Designing a small binder for an 8-oxo-dGTP diphosphatase

How does a small helical protein grip a surface that is both oily and charged? This site on an 8-oxo-dGTP diphosphatase from Acidobacteriota sets hydrophobic strand residues beside a helix bearing a tryptophan and arginines. A binder must cover the nonpolar parts without stranding the charges.

The target sequence is MREEPQDRVDIALAIPYRDGRFLVARRAEGLHLAGHWEFPGGKVEPGEEPAVAARRELTEETGLIAGELEPLVVVLHDYTEAPLRFHVFVARDPGGDVSMDSTREHKWLALEELKTLPMPAANAQMLRALRWRVGGR

The starting binder is MEEEIEKAKEEFKKVMEELEEEIKKLLDKKGRYSKAAFLPGYLPVKYEDIMEIEDDEKKLKKLKKLTEKAKKALEKLKASQ

This is the structural model for those sequences.
């Protein structure tokens, strides 16, 4: 029973949403869960707010410019190497066009298509929350 | 009982729409967020779990309790803005 939170690595994700589709990219070979698909994001830097990190990582990785970031869900996940805390946002109608490293496969997929991809286990709760956010309106 | 469950589902959805609207205002005003800002993503996951319950009496009770939690969160957010 935990009274104090574990030291967790804070990860910020920005899920781009445009025209009914979400952007995902395939994890590079040599990384944990290589071949799995993930949303844009990365570590929150010391002193950085998670929303700021999500916006920064989105642009760095994809070239997209987030206008409004909507908080979606916080997901805790304990990988064997590190306990993680995901701060998940939706980047609705981002500006620009995708400009990614040519070695990174990426796709714009509808929610139902995302369910068929190999994605990290932590993403399950994110997809459930996305269904409500975009399907329940 | 089925009618009561449907009414409770509608009430939850209405409260969630208001909660989402208030959270949107919060994000527009500040770069920081509270744990409450993520309730619109968390509460629907709990709602889906409740919908898996076979016992209608238990389902209704839990659904009403979840809706009250959402209403309290909404009131707290409105008071903070």
């Amino acid at each position: 029973m935990r009274e104090e939170p574990q030291d967790r690595v804070d990860i910020a994700l920005a899920i781009p949403y445009r025209d009914g589709r979400f952007l995902v990219a395939r994890r590079a070979e040599g990384l944990h869960l290589a071949g799995h698909w993930e949303f844009p994001g990365g570590k929150v830097e010391p002193g950085e707010e998670p929303a700021v990190a999500a916006r920064r990582e989105l642009t760095e990785e994809t070239g997209l410019i987030a206008g409004e970031l909507e908080p979606l869900v916080v997901v805790l996940h304990d990988y064997t190497e590190a306990p993680l805390r995901f701060h998940v946002f939706v980047a609705r109608d981002p500006g620009g066009d995708v400009s990614m490293d040519s070695t990174r496969e990426h796709k714009w997929l509808a929610l139902e298509e995302l369910k068929t991809l190999p994605m990290p286990a932590a993403n399950a709760q994110m997809l459930r929350a996305l269904r409500w956010r975009v399907g329940g309106r | 009982m089925e009618e009561e469950i449907e009414k409770a589902k509608e009430e939850f959805k209405k409260v969630m729409e208001e909660l989402e609207e208030e959270i949107k205002k919060l994000l527009d005003k500040k770069g920081r967020y509270s744990k409450a800002a993520f309730l619109p993503g968390y509460l629907p996951v709990k709602y889906e779990d409740i919908m898996e319950i076979e016992d209608d009496e238990k389902k209704l009770k839990k659904l009403k309790k979840l809706t009250e939690k959402a209403k309290k969160a909404l009131e707290k957010l409105k008071a903070s803005q």

All structures and outcomes here are computed, not measured. Each variant is compared with the template, the best design so far.

The binder's Arg32 sits in a loop, with no steady target contact. Would the binder do better or worse after Arg32Lys? Neither; predicted binding is similar. Lysine also finds no lasting partner, although binder Tyr33 now touches target Ala51. Trading positive side chains away from the contact surface probably matters little.

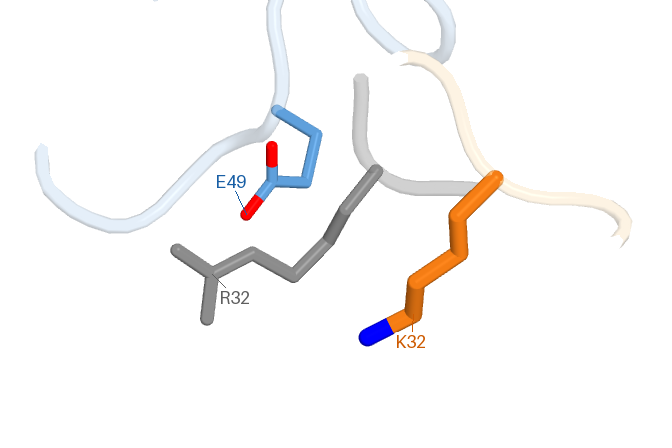
Arg32Lys near target Glu49, with the old side chain gray, the new one orange and target residues blue. The close-ups each come from a single predicted structure, whose polar contacts are dashed; the text counts only contacts that most of the models share.

Pro44, in the binder's second helix, rests on target Trp132. Is Pro44Met an improvement or a regression? Neither; it is predicted to perform on par. Methionine still meets Trp132, but the binder shifts, so its Val45 loses target Arg128 and its Tyr47 loses Trp132. The longer side chain seems to fit only at its neighbors' expense.

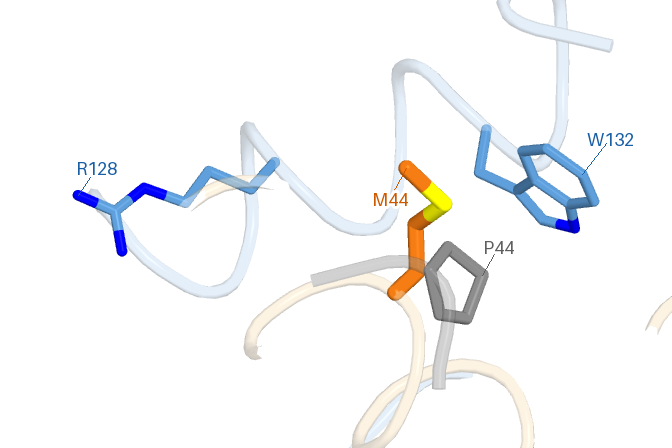
Pro44Met with target Arg128 and Trp132.

Binder Val45 lies against target Arg128 and hydrogen-bonds to it through the backbone. What consequence does Val45Gln have? Predicted binding becomes weaker, and the model cannot place the binder reliably. A compact nonpolar group may suit this spot better than a long polar one, but without a dependable structure that is conjecture.

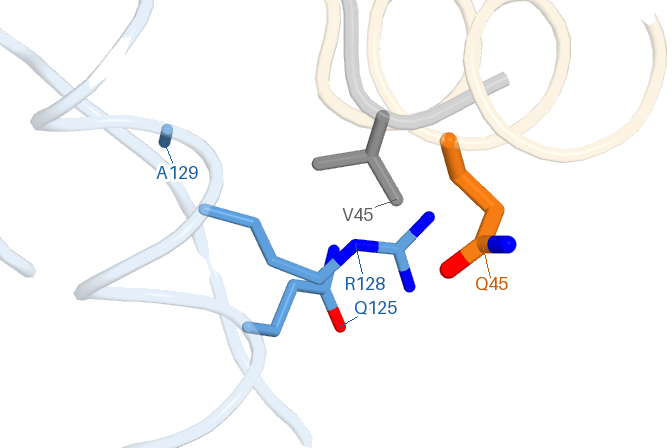
Val45Gln laid onto the earlier design's pose, with target Gln125, Arg128 and Ala129.

Lys24, in the binder's first helix, has no lasting partner on the target. Is Lys24Tyr tolerated without loss of affinity? No, affinity is predicted to fall, and the binding arrangement becomes uncertain. The contacts do not explain why.

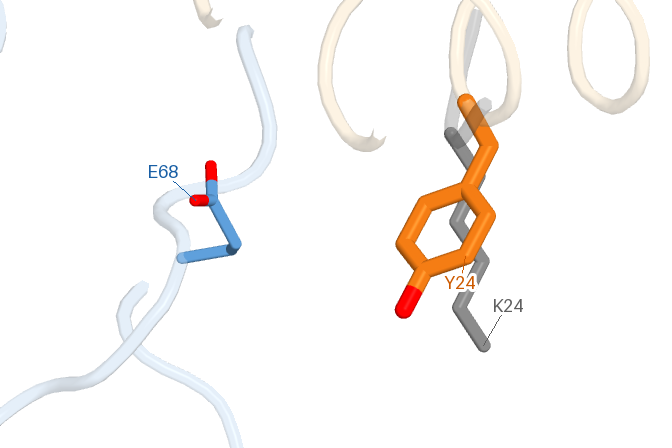
Lys24Tyr with target Glu68.

Suppose we return to the binder's Pro44, against target Trp132, and introduce Pro44Ala. What would happen to binding? It is predicted to improve greatly. Alanine keeps the Trp132 contact, and binder Glu48 now leans on target Arg128, though Val45 gives up its backbone hydrogen bond. Alanine probably combines a small footprint with a backbone better suited to a helix than proline's. This variant becomes the template.

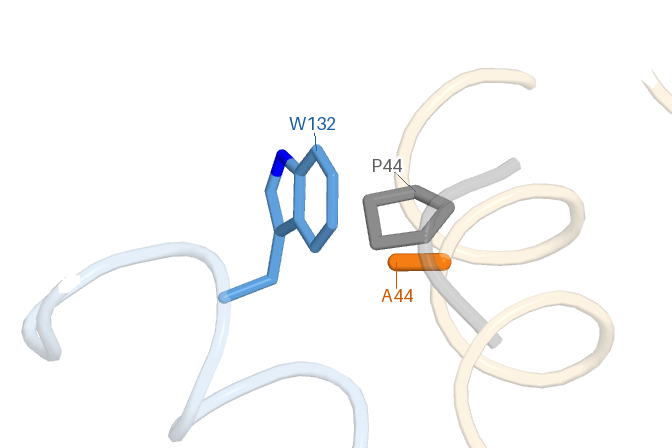
Pro44Ala with target Trp132.

With the binder's Ala44 now touching target Trp132, would Ala44Tyr make things better or worse? Worse, the prediction says. Tyrosine reaches Trp132, but binder Phe12 and Met16 both lose it. The large ring apparently crowds out the first helix, consistent with this position preferring something small.

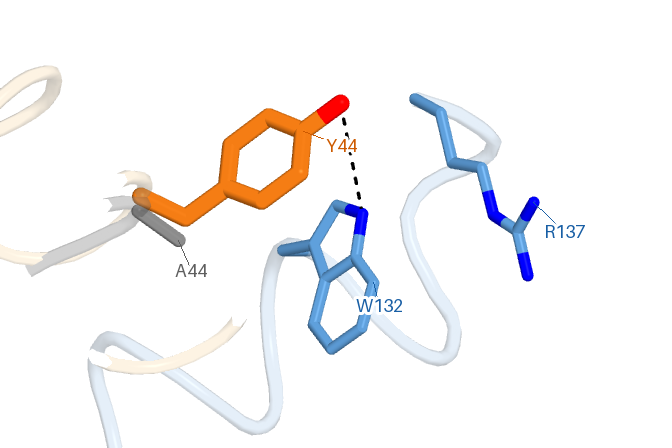
Ala44Tyr with target Trp132 and Arg137.

Phe38, in the binder's second helix, covers target Pro71, Val73, Val74 and Phe89. Is Phe38Leu a step forward or back? A step back in predicted binding. Leucine no longer reaches Phe89, and binder Lys13 and Glu20 lose contacts with target Arg137. Being hydrophobic seems insufficient here; the patch probably needs the breadth of a ring.

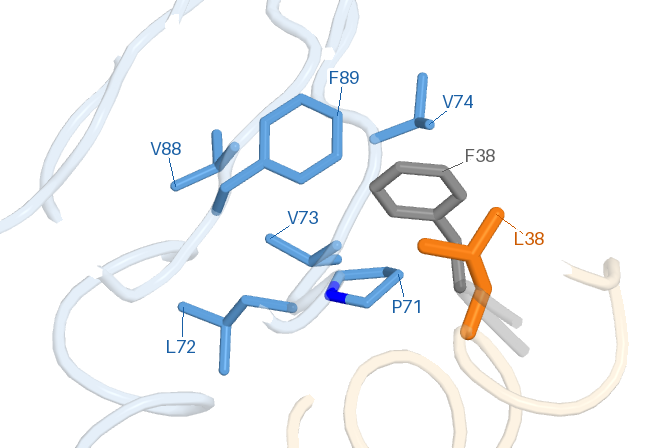
Phe38Leu with target Pro71, Val73, Val74 and Phe89.

Gly41, in the same binder helix, only grazes target Leu72, Val73 and Ala129. What does Gly41Asn do to binding? Predicted binding becomes far weaker, with no trustworthy placement of the binder. Glycine likely lets the helix approach the target closely, leaving little room for a side chain.

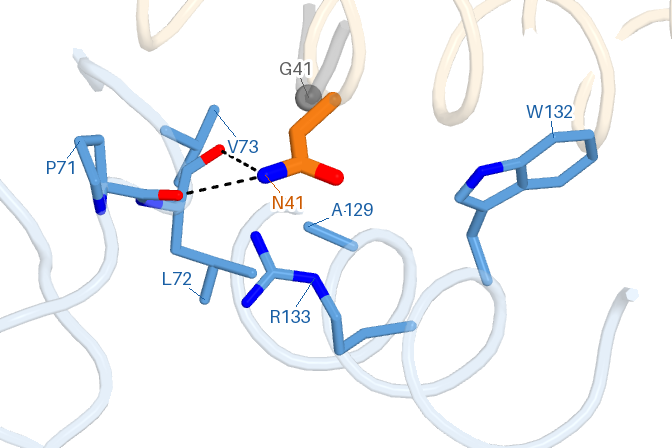
Gly41Asn with target Leu72, Val73, Ala129 and Trp132.

Lys13, in the binder's first helix, lies along target Arg137 and hydrogen-bonds to its backbone. Can Lys13Leu be made without losing affinity? No, the model expects a loss. Leucine touches Trp132 and Arg137 but cannot donate that hydrogen bond, and the added nonpolar contact apparently does not compensate.

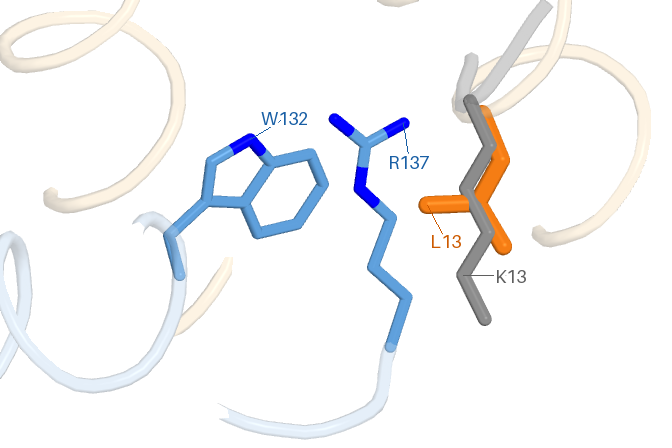
Lys13Leu with target Trp132 and Arg137.

Glu48, in the binder's second helix, rests on target Arg128 and forms a salt bridge with Arg131. Suppose we introduce Glu48Tyr; what happens? Predicted binding improves by a large margin. The salt bridge is gone, but tyrosine lies against Arg128, Arg131 and Trp132 together. An aromatic face suits both arginine's flat, charged group and a tryptophan ring, and may be worth more than an exposed ion pair. The template now carries Pro44Ala/Glu48Tyr.

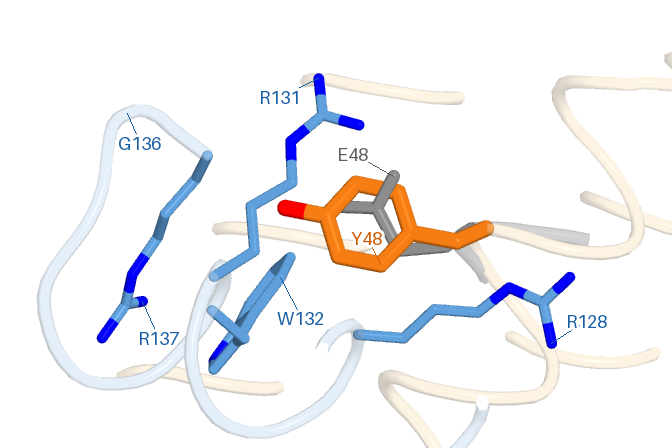
Glu48Tyr with target Arg128, Arg131 and Trp132.

Binder Phe38 still covers target Pro71, Val73, Val74 and Phe89. Would binding be better or worse after Phe38Trp? Neither; it should be similar in the model. Tryptophan keeps those partners and adds Leu72, His87 and Val88. Perhaps phenylalanine already covers what matters, so we keep it.

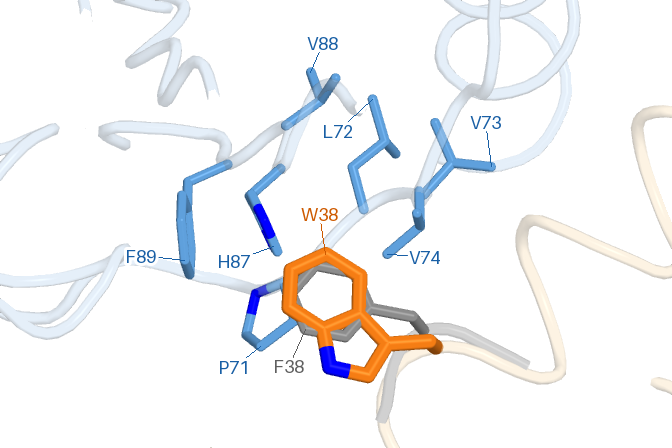
Phe38Trp with target Pro71 through Val74 and His87 through Phe89.

The binder's Asp49 forms a salt bridge with target Arg128. Is Asp49Glu an improvement or a regression? Neither, by prediction. Glutamate preserves the bridge and also lies along Arg128, while binder Val45 picks up target Ala129. Either acid seems able to reach this flexible arginine, and aspartate stays.

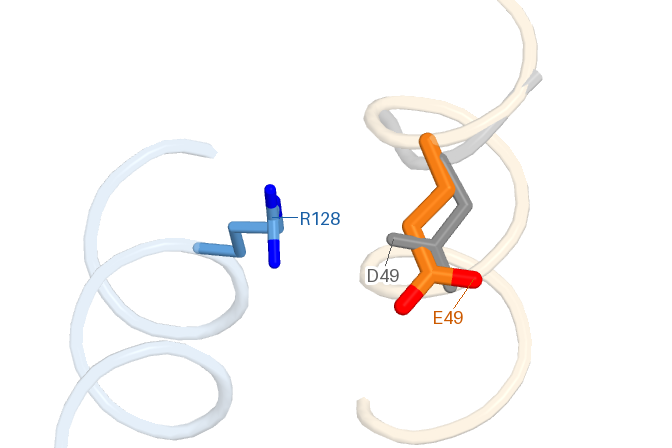
Asp49Glu with target Arg128.

Binder Tyr48 spans target Arg128, Arg131 and Trp132. What follows from Tyr48Arg? Computed binding becomes weaker. Arginine still touches Arg128 and Arg131 and hydrogen-bonds to the Arg137 backbone, but it loses Trp132 and brings positive charge close to Arg131. Those costs plausibly outweigh the gains, which include a salt bridge from binder Glu52 to target Arg128.

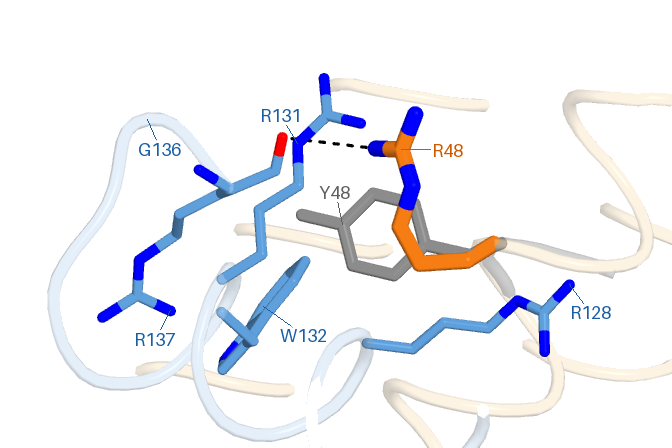
Tyr48Arg with target Arg128, Arg131, Trp132 and Arg137.

Tyr33, in the binder's loop, touches target Ala51, Pro71 and Phe89. Is Tyr33Phe tolerated? Yes, with predicted affinity about unchanged. Phenylalanine holds the same partners and adds Leu69, suggesting that the hydroxyl is dispensable. The template keeps tyrosine.

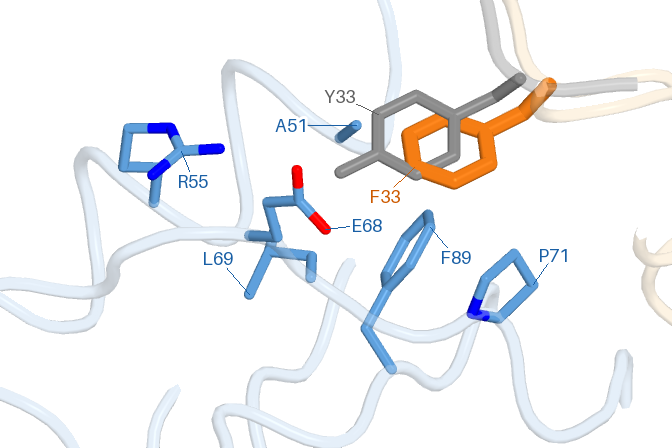
Tyr33Phe with target Ala51, Leu69, Pro71 and Phe89.

Suppose binder Tyr48, lying against target Arg128, Arg131 and Trp132, undergoes the change Tyr48Met. What would happen? Binding is expected to weaken. Methionine touches the very same residues, and binder Val45 gains target Ala129, so the list of partners does not explain the loss. A flat, rigid ring probably fits them better than a flexible chain.

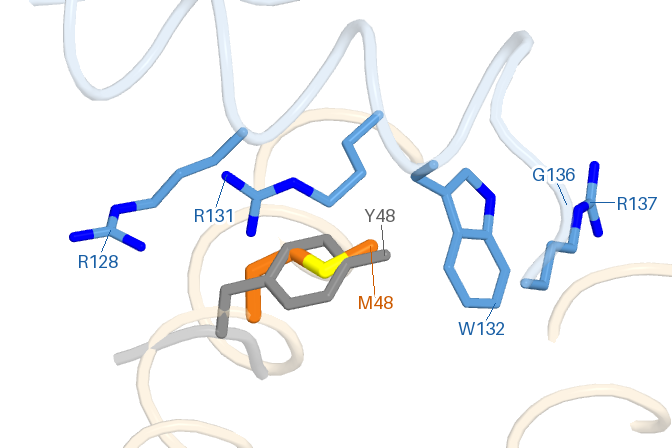
Tyr48Met with target Arg128, Arg131 and Trp132.

Met16, in the binder's first helix, presses on target Trp132. Would Met16Asp bind better or worse? Worse, according to the prediction. Aspartate still touches Trp132, hydrogen-bonds to it and forms a salt bridge with Arg137. Those bonds may not repay the cost of stripping water from a charge and replacing methionine's nonpolar cover.

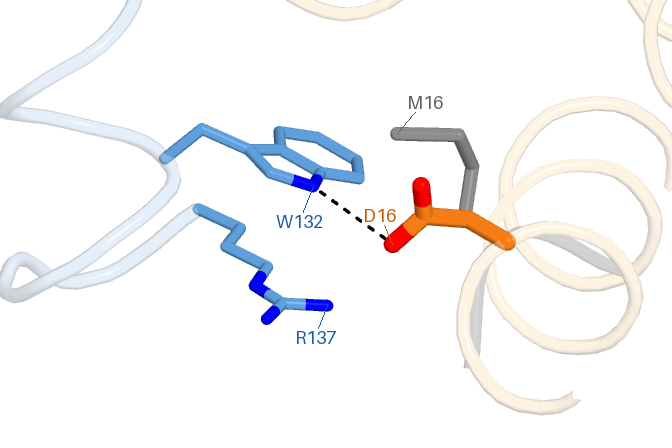
Met16Asp with target Trp132 and Arg137.

Consider binder Phe38 again, over target Pro71, Val73, Val74 and Phe89. Is Phe38Arg a gain or a loss? A loss in predicted binding. Arginine holds only Val73 and Val74, and its charge is probably unwelcome on this oily patch. Like leucine, it misses Phe89, which both aromatic residues reach.

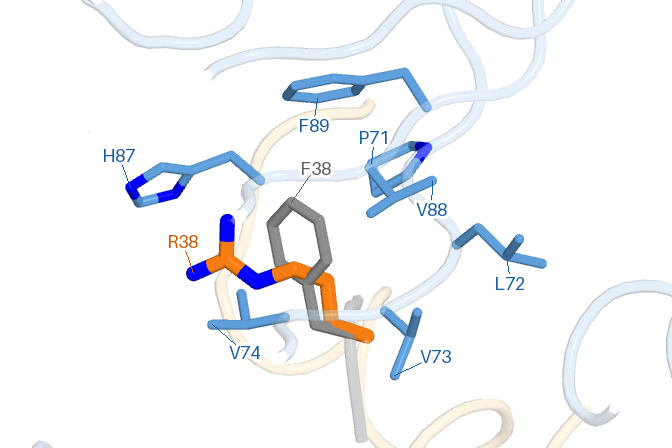
Phe38Arg with target Pro71, Val73, Val74 and Phe89.

The best design overall is Pro44Ala/Glu48Tyr, predicted to bind far better than the start, with a confidently modelled interface.

Its sequence is MEEEIEKAKEEFKKVMEELEEEIKKLLDKKGRYSKAAFLPGYLAVKYYDIMEIEDDEKKLKKLKKLTEKAKKALEKLKASQ

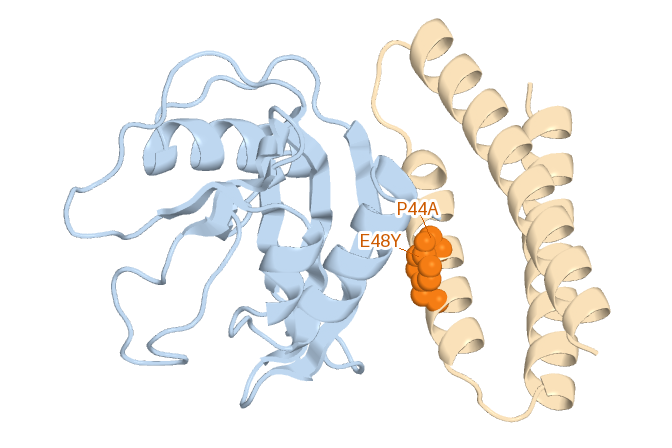
The final complex, target pale blue and binder pale orange, with the side chains changed by Pro44Ala/Glu48Tyr as orange spheres.

So what does this target want? The predictions favor surrounding its Trp132 with the binder's Phe12, Lys13, Met16, Ala44, Tyr47 and Tyr48, with Glu20 supplying a hydrogen bond. Position 44 does best small and helix-friendly, position 16 nonpolar, and position 48 aromatic, where it also meets target Arg128 and Arg131. On the target's hydrophobic patch around Pro71 and Phe89, they favor rings at binder positions 33 and 38, with glycine kept at 41 where the helix comes close. Around the edges, they support keeping Lys13 and Glu20 by target Arg137, and Val45 and an acid at 49 by target Arg128.

The predictions argue against a bulky ring at 44, asparagine at 41, glutamine at 45, leucine at 13 or 38, tyrosine at 24, and charge at 16, 38 or 48. In these models, extra contacts alone are no guarantee of a better design; the shape and chemistry of each side chain must suit the surface it covers.